Mutating a nanobody against a VOC domain-containing protein

The target was a VOC domain-containing protein: MADYFTHFSCLLDVGTPENAARALDLYNRLSEAGASEEPPSEGFLLSIQPEHGGTQLWMHDDVTGDPERLIQFVKRCATEFGLSGRWGFQYANTCSKPRLDGFGGGAHVLDLATGETVDWIYTDGWLDQTLSDEGGPL

The binder was a nanobody, numbered sequentially rather than by an antibody scheme, and it started as: QVQLQESGGGLVQAGGSLRLSCVASGRTSSIYDNVWFRQAPGKERKFVAAIMGGLTGYAESVKGRFTISRDNAKNTVHLQMNSLKPEDTAVYYCHSRSRYDFGSYWGKGTQVTVSS

Here is the predicted structure of the unmutated complex.
């Protein structure tokens, strides 16, 4: 039997320590609202980094994570705090056994002001494209 | 656990359109990754499109022609395929990962055949 995991560790700068406290409060409310779900976790852990003025959130998986919920949380922070610029993270997909389809991952970049995708690199897609006989665009 | 079922495949002339659906059942609240792959006869299974957190990604060969979307209320992922070409002929599979049971789930596939 094989187990499949998704791992990430990333930072979001929310601009002010007040916004960081508000983000932690939001995270705690979302965690309480999901307490009856299985699994009951939000799909990532969050802490406020004390360095650099206390404006940065460290967000990471625990055993495995949910990058969909991570992205949704970042979008909500961006809307509620009026964040702008680009944010991104990378994630790894792994497996407890060396399965042919058990490994991969990607990286996302989104525009914080709009919540829209700037780019998403998915390693399966990059490999398929790069291995083609005639090559592809960069 | 999760079960995935594709539908919407068929025979279509080049330049035509098809809309594929992938319906998830079971513990669907733990699904966090939704990907379409396709496999042509005698070829490896290849990435087509993915959706995660409302963000979308596409293989270069389908960009601009295919659109992936998700209807959370119906636990359904769609693949709208326009301007179809004979090289799009394949069995199309949907795939999801679930964090509840650390699972990787595949549908049984739906055949798409594009004739010239």
């Amino acid at each position: 039997m094989a187990d499949y995991f998704t791992h990430f560790s990333c930072l979001l700068d929310v601009g002010t320590p007040e916004n960081a406290a508000r983000a932690l409060d939001l995270y705690n409310r979302l965690s309480e609202a999901g307490a009856s779900e299985e699994p009951p976790s939000e799909g990532f852990l969050l802490s406020i980094q004390p360095e650099h003025g206390g404006t940065q959130l460290w967000m990471h998986d625990d055993v495995t994570g949910d990058p969909e919920r991570l992205i949704q949380f970042v979008k909500r922070c961006a809307t509620e705090f009026g964040l702008s610029g680009r944010w991104g993270f990378q994630y790894a997909n792994t497996c407890s056994k060396p399965r042919l389809d058990g490994f991969g991952g990607g990286a996302h970049v989104l525009d914080l002001a709009t919540g829209e995708t700037v780019d998403w690199i998915y390693t399966d897609g990059w490999l398929d494209q790069t291995l083609s006989d005639e090559g592809g665009p960069l | 656990q999760v079960q995935l079922q594709e539908s919407g495949g068929g025979l279509v002339q080049a330049g035509g359109s098809l809309r594929l659906s992938c319906v998830a059942s079971g513990r669907t609240s733990s699904i966090y990754d939704n990907v379409w792959f396709r496999q042509a006869p005698g070829k490896e299974r290849k990435f087509v499109a993915a959706i995660m957190g409302g963000l979308t990604g596409y293989a270069e060969s389908v960009k601009g022609r295919f659109t992936i979307s998700r209807d959370n209320a119906k636990n359904t992922v769609h693949l709208q395929m326009n301007s179809l070409k004979p090289e799009d002929t394949a069995v199309y599979y949907c795939h999801s990962r679930s964090r509840y049971d650390f699972g990787s789930y595949w549908g049984k596939g739906t055949q798409v055949t594009v004739s010239s």

All structures and outcomes here were computed, and none was measured in an assay.

The first variant was R97A+F102G, in the binder's CDR3. R97 lay against target Y4 and N93 and hydrogen-bonded to the backbone of F5, while F102 rested on target D3, F5, V63 and T64 and paired its backbone with that of Y4. The variant scored far below its parent, the starting design. No reliable complex emerged, probably because removing two large side chains left little to hold the target's N-terminal strand.

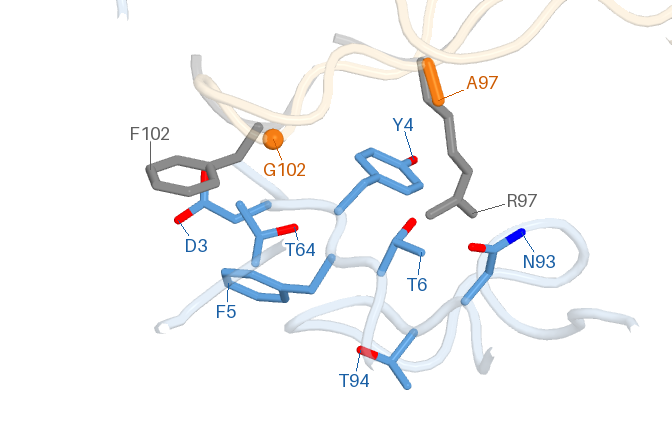
R97A+F102G overlaid on the parent's pose near target Y4, F5 and N93, with old side chains gray, new ones orange and target residues blue. Dashes in these pictures mark polar contacts in a single prediction; the discussion ignores those that don't recur across predictions.

R99L+F102I changed the same phenylalanine along with binder R99, which formed a salt bridge with target D66, hydrogen-bonded to S41 and touched P39, though it sat near the like-charged R69. This pair was predicted to diminish binding severely. The nanobody could not be placed with confidence. Leucine offered neither charge nor side-chain hydrogen bonds, a plausible cost, but the missing ring at 102 may have mattered as well.

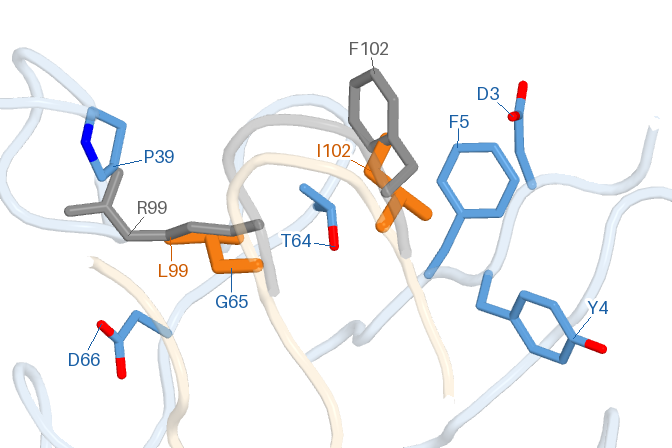
R99L+F102I beside target F5, P39, T64 and D66.

In V35F+R97H+Y100V, binder R97 was replaced together with V35, which leaned on target Y122, and Y100, which covered target E38 and P39. The variant underperformed badly in silico and had no dependable binding mode. Histidine, shorter than arginine and mostly neutral, may have failed to reach the target's backbone, and phenylalanine may have crowded Y122.

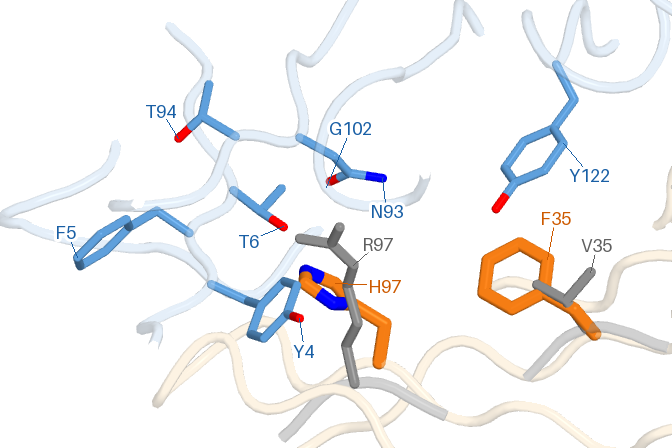
V35F and R97H superimposed on the parent's pose, with target Y4, N93 and Y122.

G53R+G57A altered two CDR2 glycines. The backbone of G53 hydrogen-bonded to target K75, and G57 grazed target W120. The variant came out far behind in the prediction. Yet R53 formed a salt bridge with target E68 and touched Q72, and A57 settled against W120. The K75 bond was gone, however, and binder M52 lost contact with target Y91, so the added side chains may have disturbed the seating of the loop.

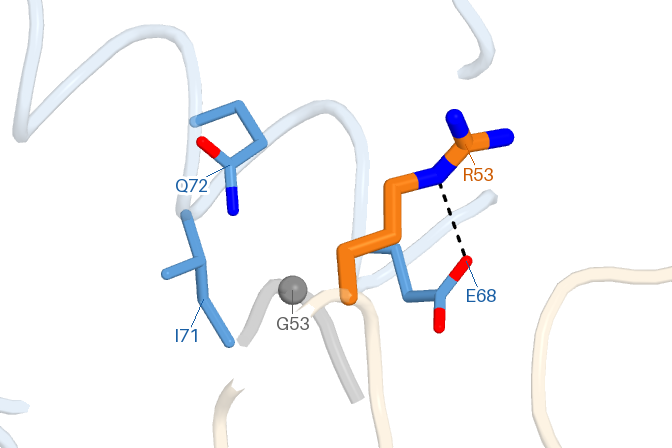
G53R next to target E68, I71 and Q72.

R99N+F102N put asparagines in place of the arginine paired with target D66 and the ring lying on target F5, V63 and T64. It was expected to be a much weaker binder. N99 made only a hydrogen bond to D66, and N102 kept target D3 and the backbone pairing with Y4 but lost the rest. Binder Y100 gained a hydrogen bond to target E38, apparently too little to offset the lost salt bridge and nonpolar contact.

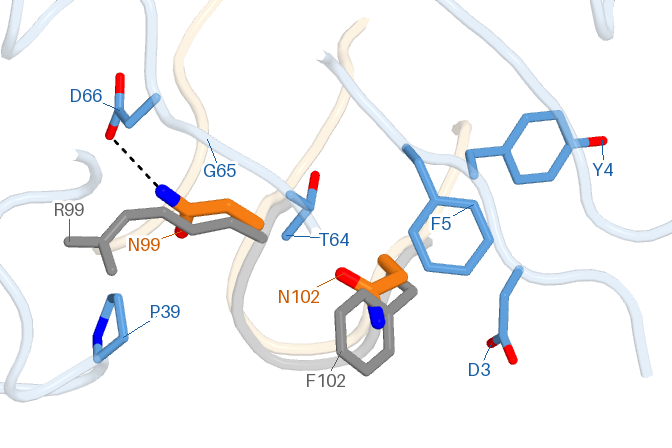
R99N+F102N among target D3, Y4, F5 and D66.

Next came V35I+R97Y+D101Y. In the parent, V35 met target Y122, R97 spanned target Y4, F5 and N93, and the binder's D101 only brushed target D3. The variant scored far below the parent, with no trustworthy structure to inspect. A rigid, uncharged tyrosine may have fitted poorly where the flexible arginine had been, though any of the three mutations could have contributed.

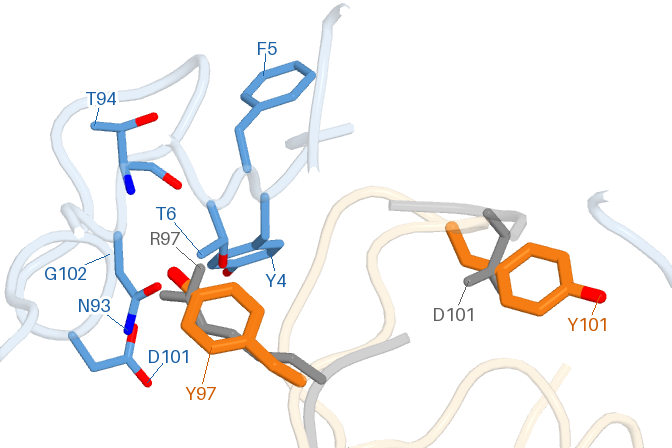
Binder R97Y and D101Y laid over the parent's pose near target Y4, N93 and T94.

V35I+R97Y repeated the mutations facing target Y122 and Y4 while leaving binder D101 alone. It too was predicted to diminish binding sharply, and again the pose was uncertain. D101Y was therefore not needed for the loss. R97Y, chemically the more drastic of the remaining pair, seemed the likelier cause.

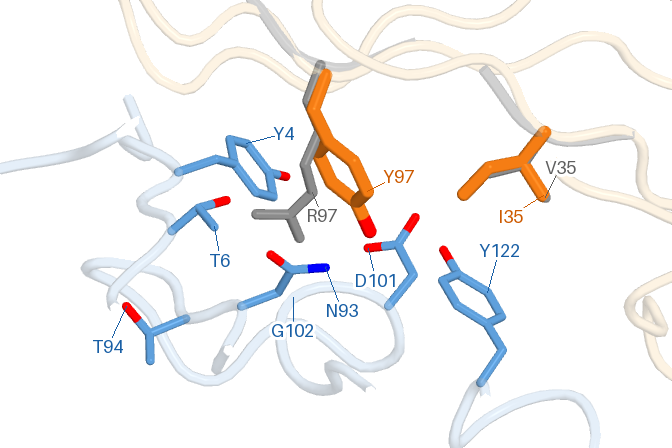
V35I+R97Y on the parent's pose, with target Y4, N93 and Y122.

I51V+R97K shortened binder I51, which had marginal contact with target W120, and exchanged the arginine beside target Y4 and N93 for lysine. The variant scored about level with the parent, which was retained. V51 skimmed target E68 and W120, K97 hydrogen-bonded to N93, and binder D33 and N34 picked up hydrogen bonds to E68. Set against the alanine, histidine and tyrosine variants, this suggested that position 97 needed a long, positively charged hydrogen-bond donor.

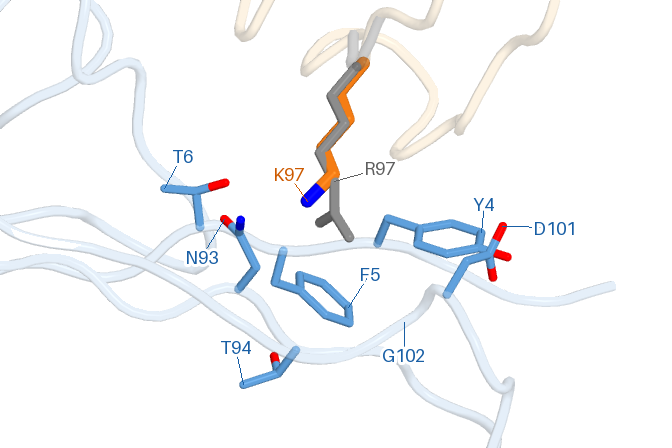
R97K beside target Y4, F5 and N93.

I31D+Y32D+G57P involved binder I31, which had no persistent contact, G57 at the edge of target W120, and Y32, which hydrogen-bonded to target T6 and lay against D66 and P67. The combination underperformed heavily in silico, and no convincing complex formed. Aspartate at 32 would have removed the ring and brought a negative charge near D66, while proline may have strained CDR2.

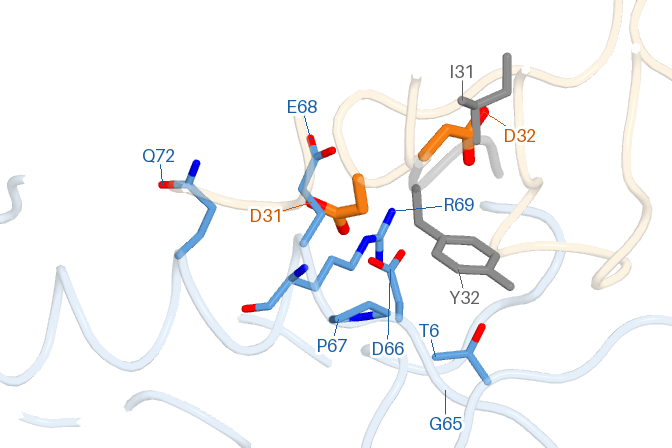
I31D and Y32D overlaid on the parent's pose near target T6, D66 and P67.

M52A+Y100D replaced the tyrosine over target E38 and P39 and truncated binder M52, which nestled among target P67, E68, I71, Y91, H108 and W120. The result was expected to be a far weaker binder, and its placement was unreliable. Alanine presumably left that largely hydrophobic pocket empty, and aspartate may have been repelled by E38.

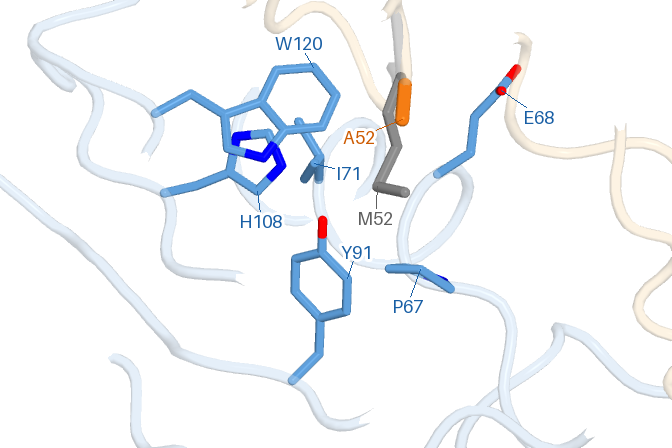
M52A on the parent's pose, surrounded by target P67, I71, Y91 and W120.

S29N+Y100A+F102Y changed binder S29, which lightly touched target E38 and R69, together with the aromatic residues on target P39 and F5. This variant came out ahead in the prediction and became the parent. N29 hydrogen-bonded to the backbone of target E38, A100 still touched P39, and Y102 preserved the phenylalanine's contacts. Binder R27 also closed against target E38, and binder D33 gained a hydrogen bond to target N93. The new polar contacts may have supplied the gain, although no single mutation could be credited. A ring at 100 was evidently dispensable.

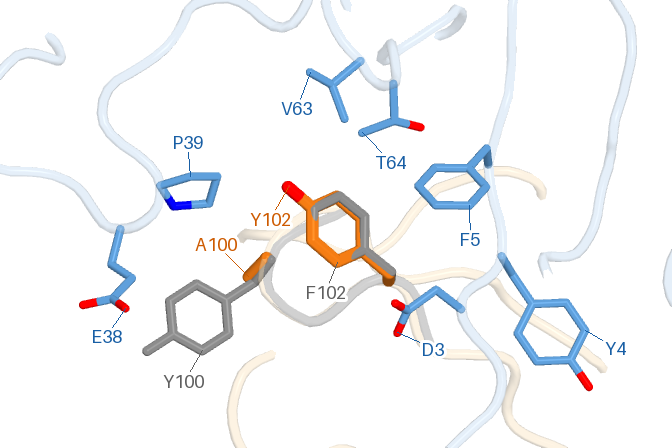
Y100A and F102Y with target F5, E38, P39 and V63.

On that background, V35W+Y102R+S104F altered the valine against target Y122, the tyrosine over target F5, V63 and T64, and the serine against target Y4. The variant scored far below its parent and yielded no credible pose. The larger rings at 35 and 104 may have lacked room, and arginine probably made a poor substitute for an aromatic face at 102.

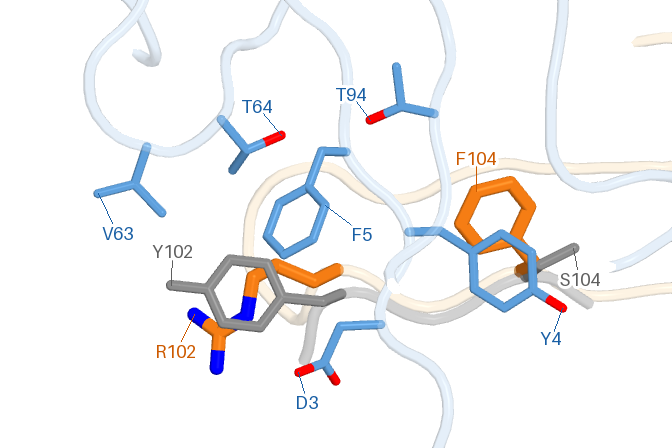
Y102R and S104F superimposed on the parent's pose near target Y4, F5 and V63.

D33E+G53P lengthened the binder aspartate bonded to target N93 and replaced the glycine whose backbone now bonded to target Q72 and K75. It was predicted to diminish binding greatly. E33 kept N93 and added a hydrogen bond to target Y122, but P53 merely rested on target E68, without the backbone bonds. Binder M52 lost target H108, and binder L55 shifted from target I71 and L110 toward W120. As with G53R, the likely trouble was a displaced CDR2.

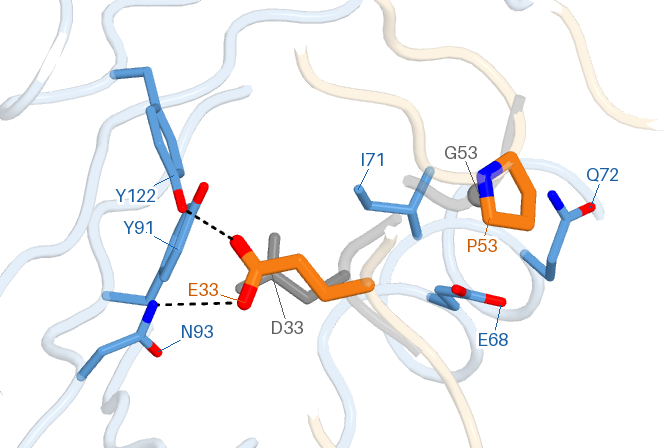
D33E+G53P beside target E68, Q72, N93 and Y122.

M52E+Y102I changed the methionine in the pocket lined by target I71, Y91 and W120, and the tyrosine on target F5. The pair came out far behind in the prediction, leaving the binding geometry unresolved. Burying a carboxylate beside target E68 would be costly, and branched isoleucine was unlikely to cover the surface that a flat ring had.

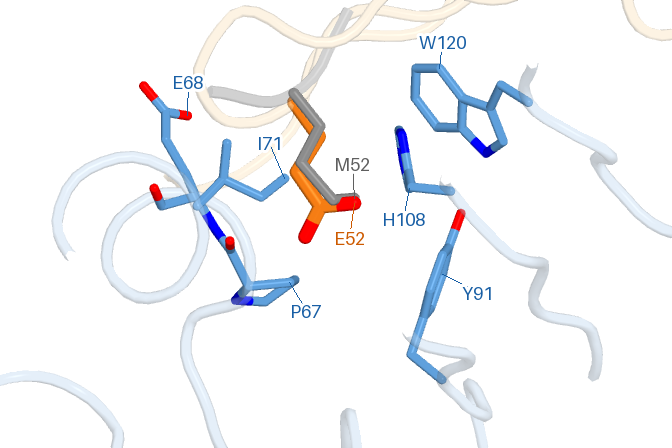
M52E laid over the parent's pose among target E68, I71, Y91 and W120.

D33E+L55D combined the mutation facing target N93 with one at binder L55, which lay on target I71, H108, L110 and T117. In silico it performed about the same as the parent, and it was not carried forward. E33 held N93 and touched target Y122, while D55 formed a salt bridge with target K75 and hydrogen bonds to H108 and T117. Polar contacts seemed to compensate for hydrophobic ones, amid gains and losses elsewhere. Tolerance of D33E here also pointed to proline as the problem in D33E+G53P.

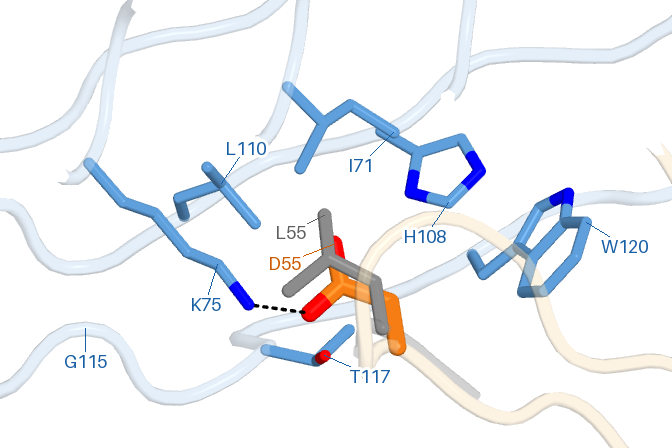
L55D near target K75, H108 and T117.

V35I+G57D+R99S changed the binder residues next to target Y122 and W120, plus the arginine that engaged target S41 and D66. It was expected to be a much weaker binder. I35 still met Y122 and D57 lay against W120, but S99 only touched D66, with no salt bridge or bonds to S41. CDR1 contacts also rearranged, and binder D33 lost target N93. Loss of the arginine's network was the most plausible cause, though it was not isolated.

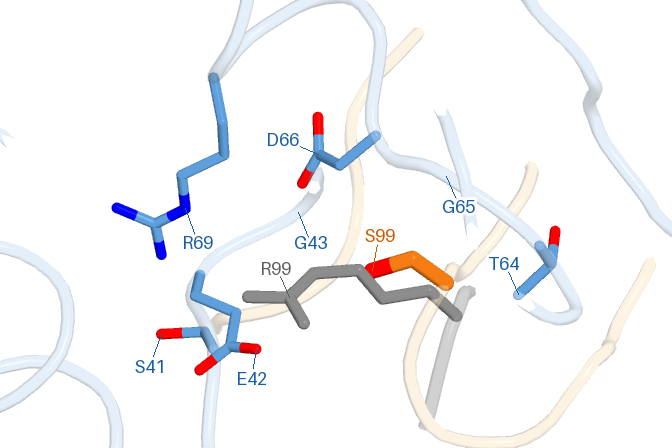
R99S with target S41, D66 and R69.

G54I+R99Y replaced that arginine again, along with binder G54, which sat loosely by target Q72, K75 and T117. The variant underperformed in silico, clearly but less severely than the other R99 variants. I54 leaned on K75, and Y99 hydrogen-bonded to target S41 while spreading over P39, G43, T64, G65 and D66. Tyrosine probably recovered part of the arginine's role without its charge. Binder M52 and G53 also lost contacts, so G54I may have shared the cost.

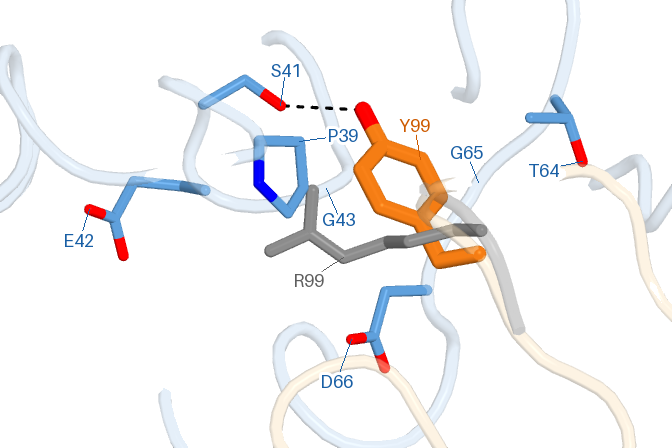
R99Y against target P39, S41, T64 and D66.

L55G+T56A trimmed the leucine on target I71, H108, L110 and T117 and the neighbouring threonine, whose backbone hydrogen-bonded to T117. The pair was predicted to boost binding and was kept. G55 and A56 scarcely reached the target, and binder M52 lost target H108, so the local contacts did not explain the gain. Elsewhere, binder G53 traded its backbone bond to target Q72 for one to E68, binder D33 bonded to target Y122, and binder R97 bonded to the backbone of target G102. A smaller, more flexible CDR2 may have let the rest of the interface settle.

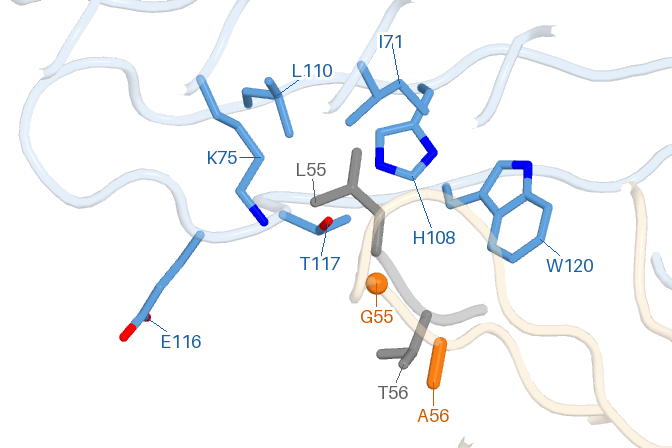
L55G+T56A near target H108, T117 and W120.

The best design overall carried S29N+L55G+T56A+Y100A+F102Y. It scored far above the starting nanobody, with a confidently predicted interface, and its sequence was: QVQLQESGGGLVQAGGSLRLSCVASGRTNSIYDNVWFRQAPGKERKFVAAIMGGGAGYAESVKGRFTISRDNAKNTVHLQMNSLKPEDTAVYYCHSRSRADYGSYWGKGTQVTVSS

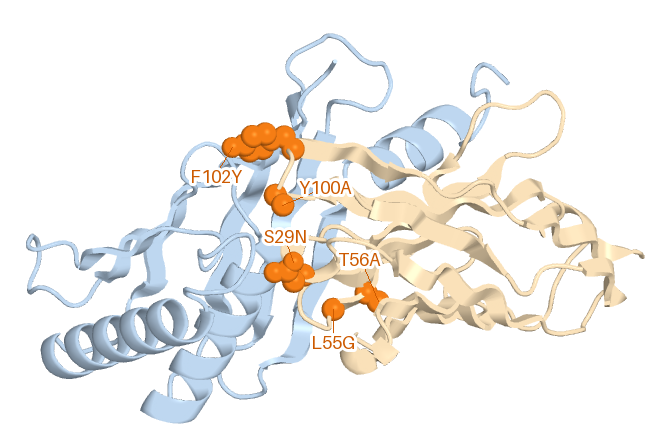
The whole final complex, with the target pale blue, the binder pale orange and side chains that differ from the start as orange spheres.

Because mutations always came in groups, the preferences at single positions remained inferences. In the binder's CDR3, the predictions favored arginine or lysine at 97 by target N93, arginine at 99 for target D66 and S41, and phenylalanine or tyrosine at 102 over target F5, V63 and T64. In CDR2 they favored methionine at 52, filling the pocket formed by target I71, Y91 and W120, and glycine at 53, with its backbone free to bond to target K75. In CDR1 the best design used Y32 against target T6 and P67, hydrogen-bonding side chains at 29 and 33, and a compact valine at 35. Its framework F47 also lay against the target but was never varied.

Small residues served well at binder positions 55, 56 and 100, even where larger ones had made contacts. The predictions argued against emptying or charging the pocket around binder M52, replacing G53, removing the positive charge at 97 or 99, giving up the rings at 32 or 102, and adding bulk at 35. New contacts were seldom rewarded when they came at the expense of those anchors.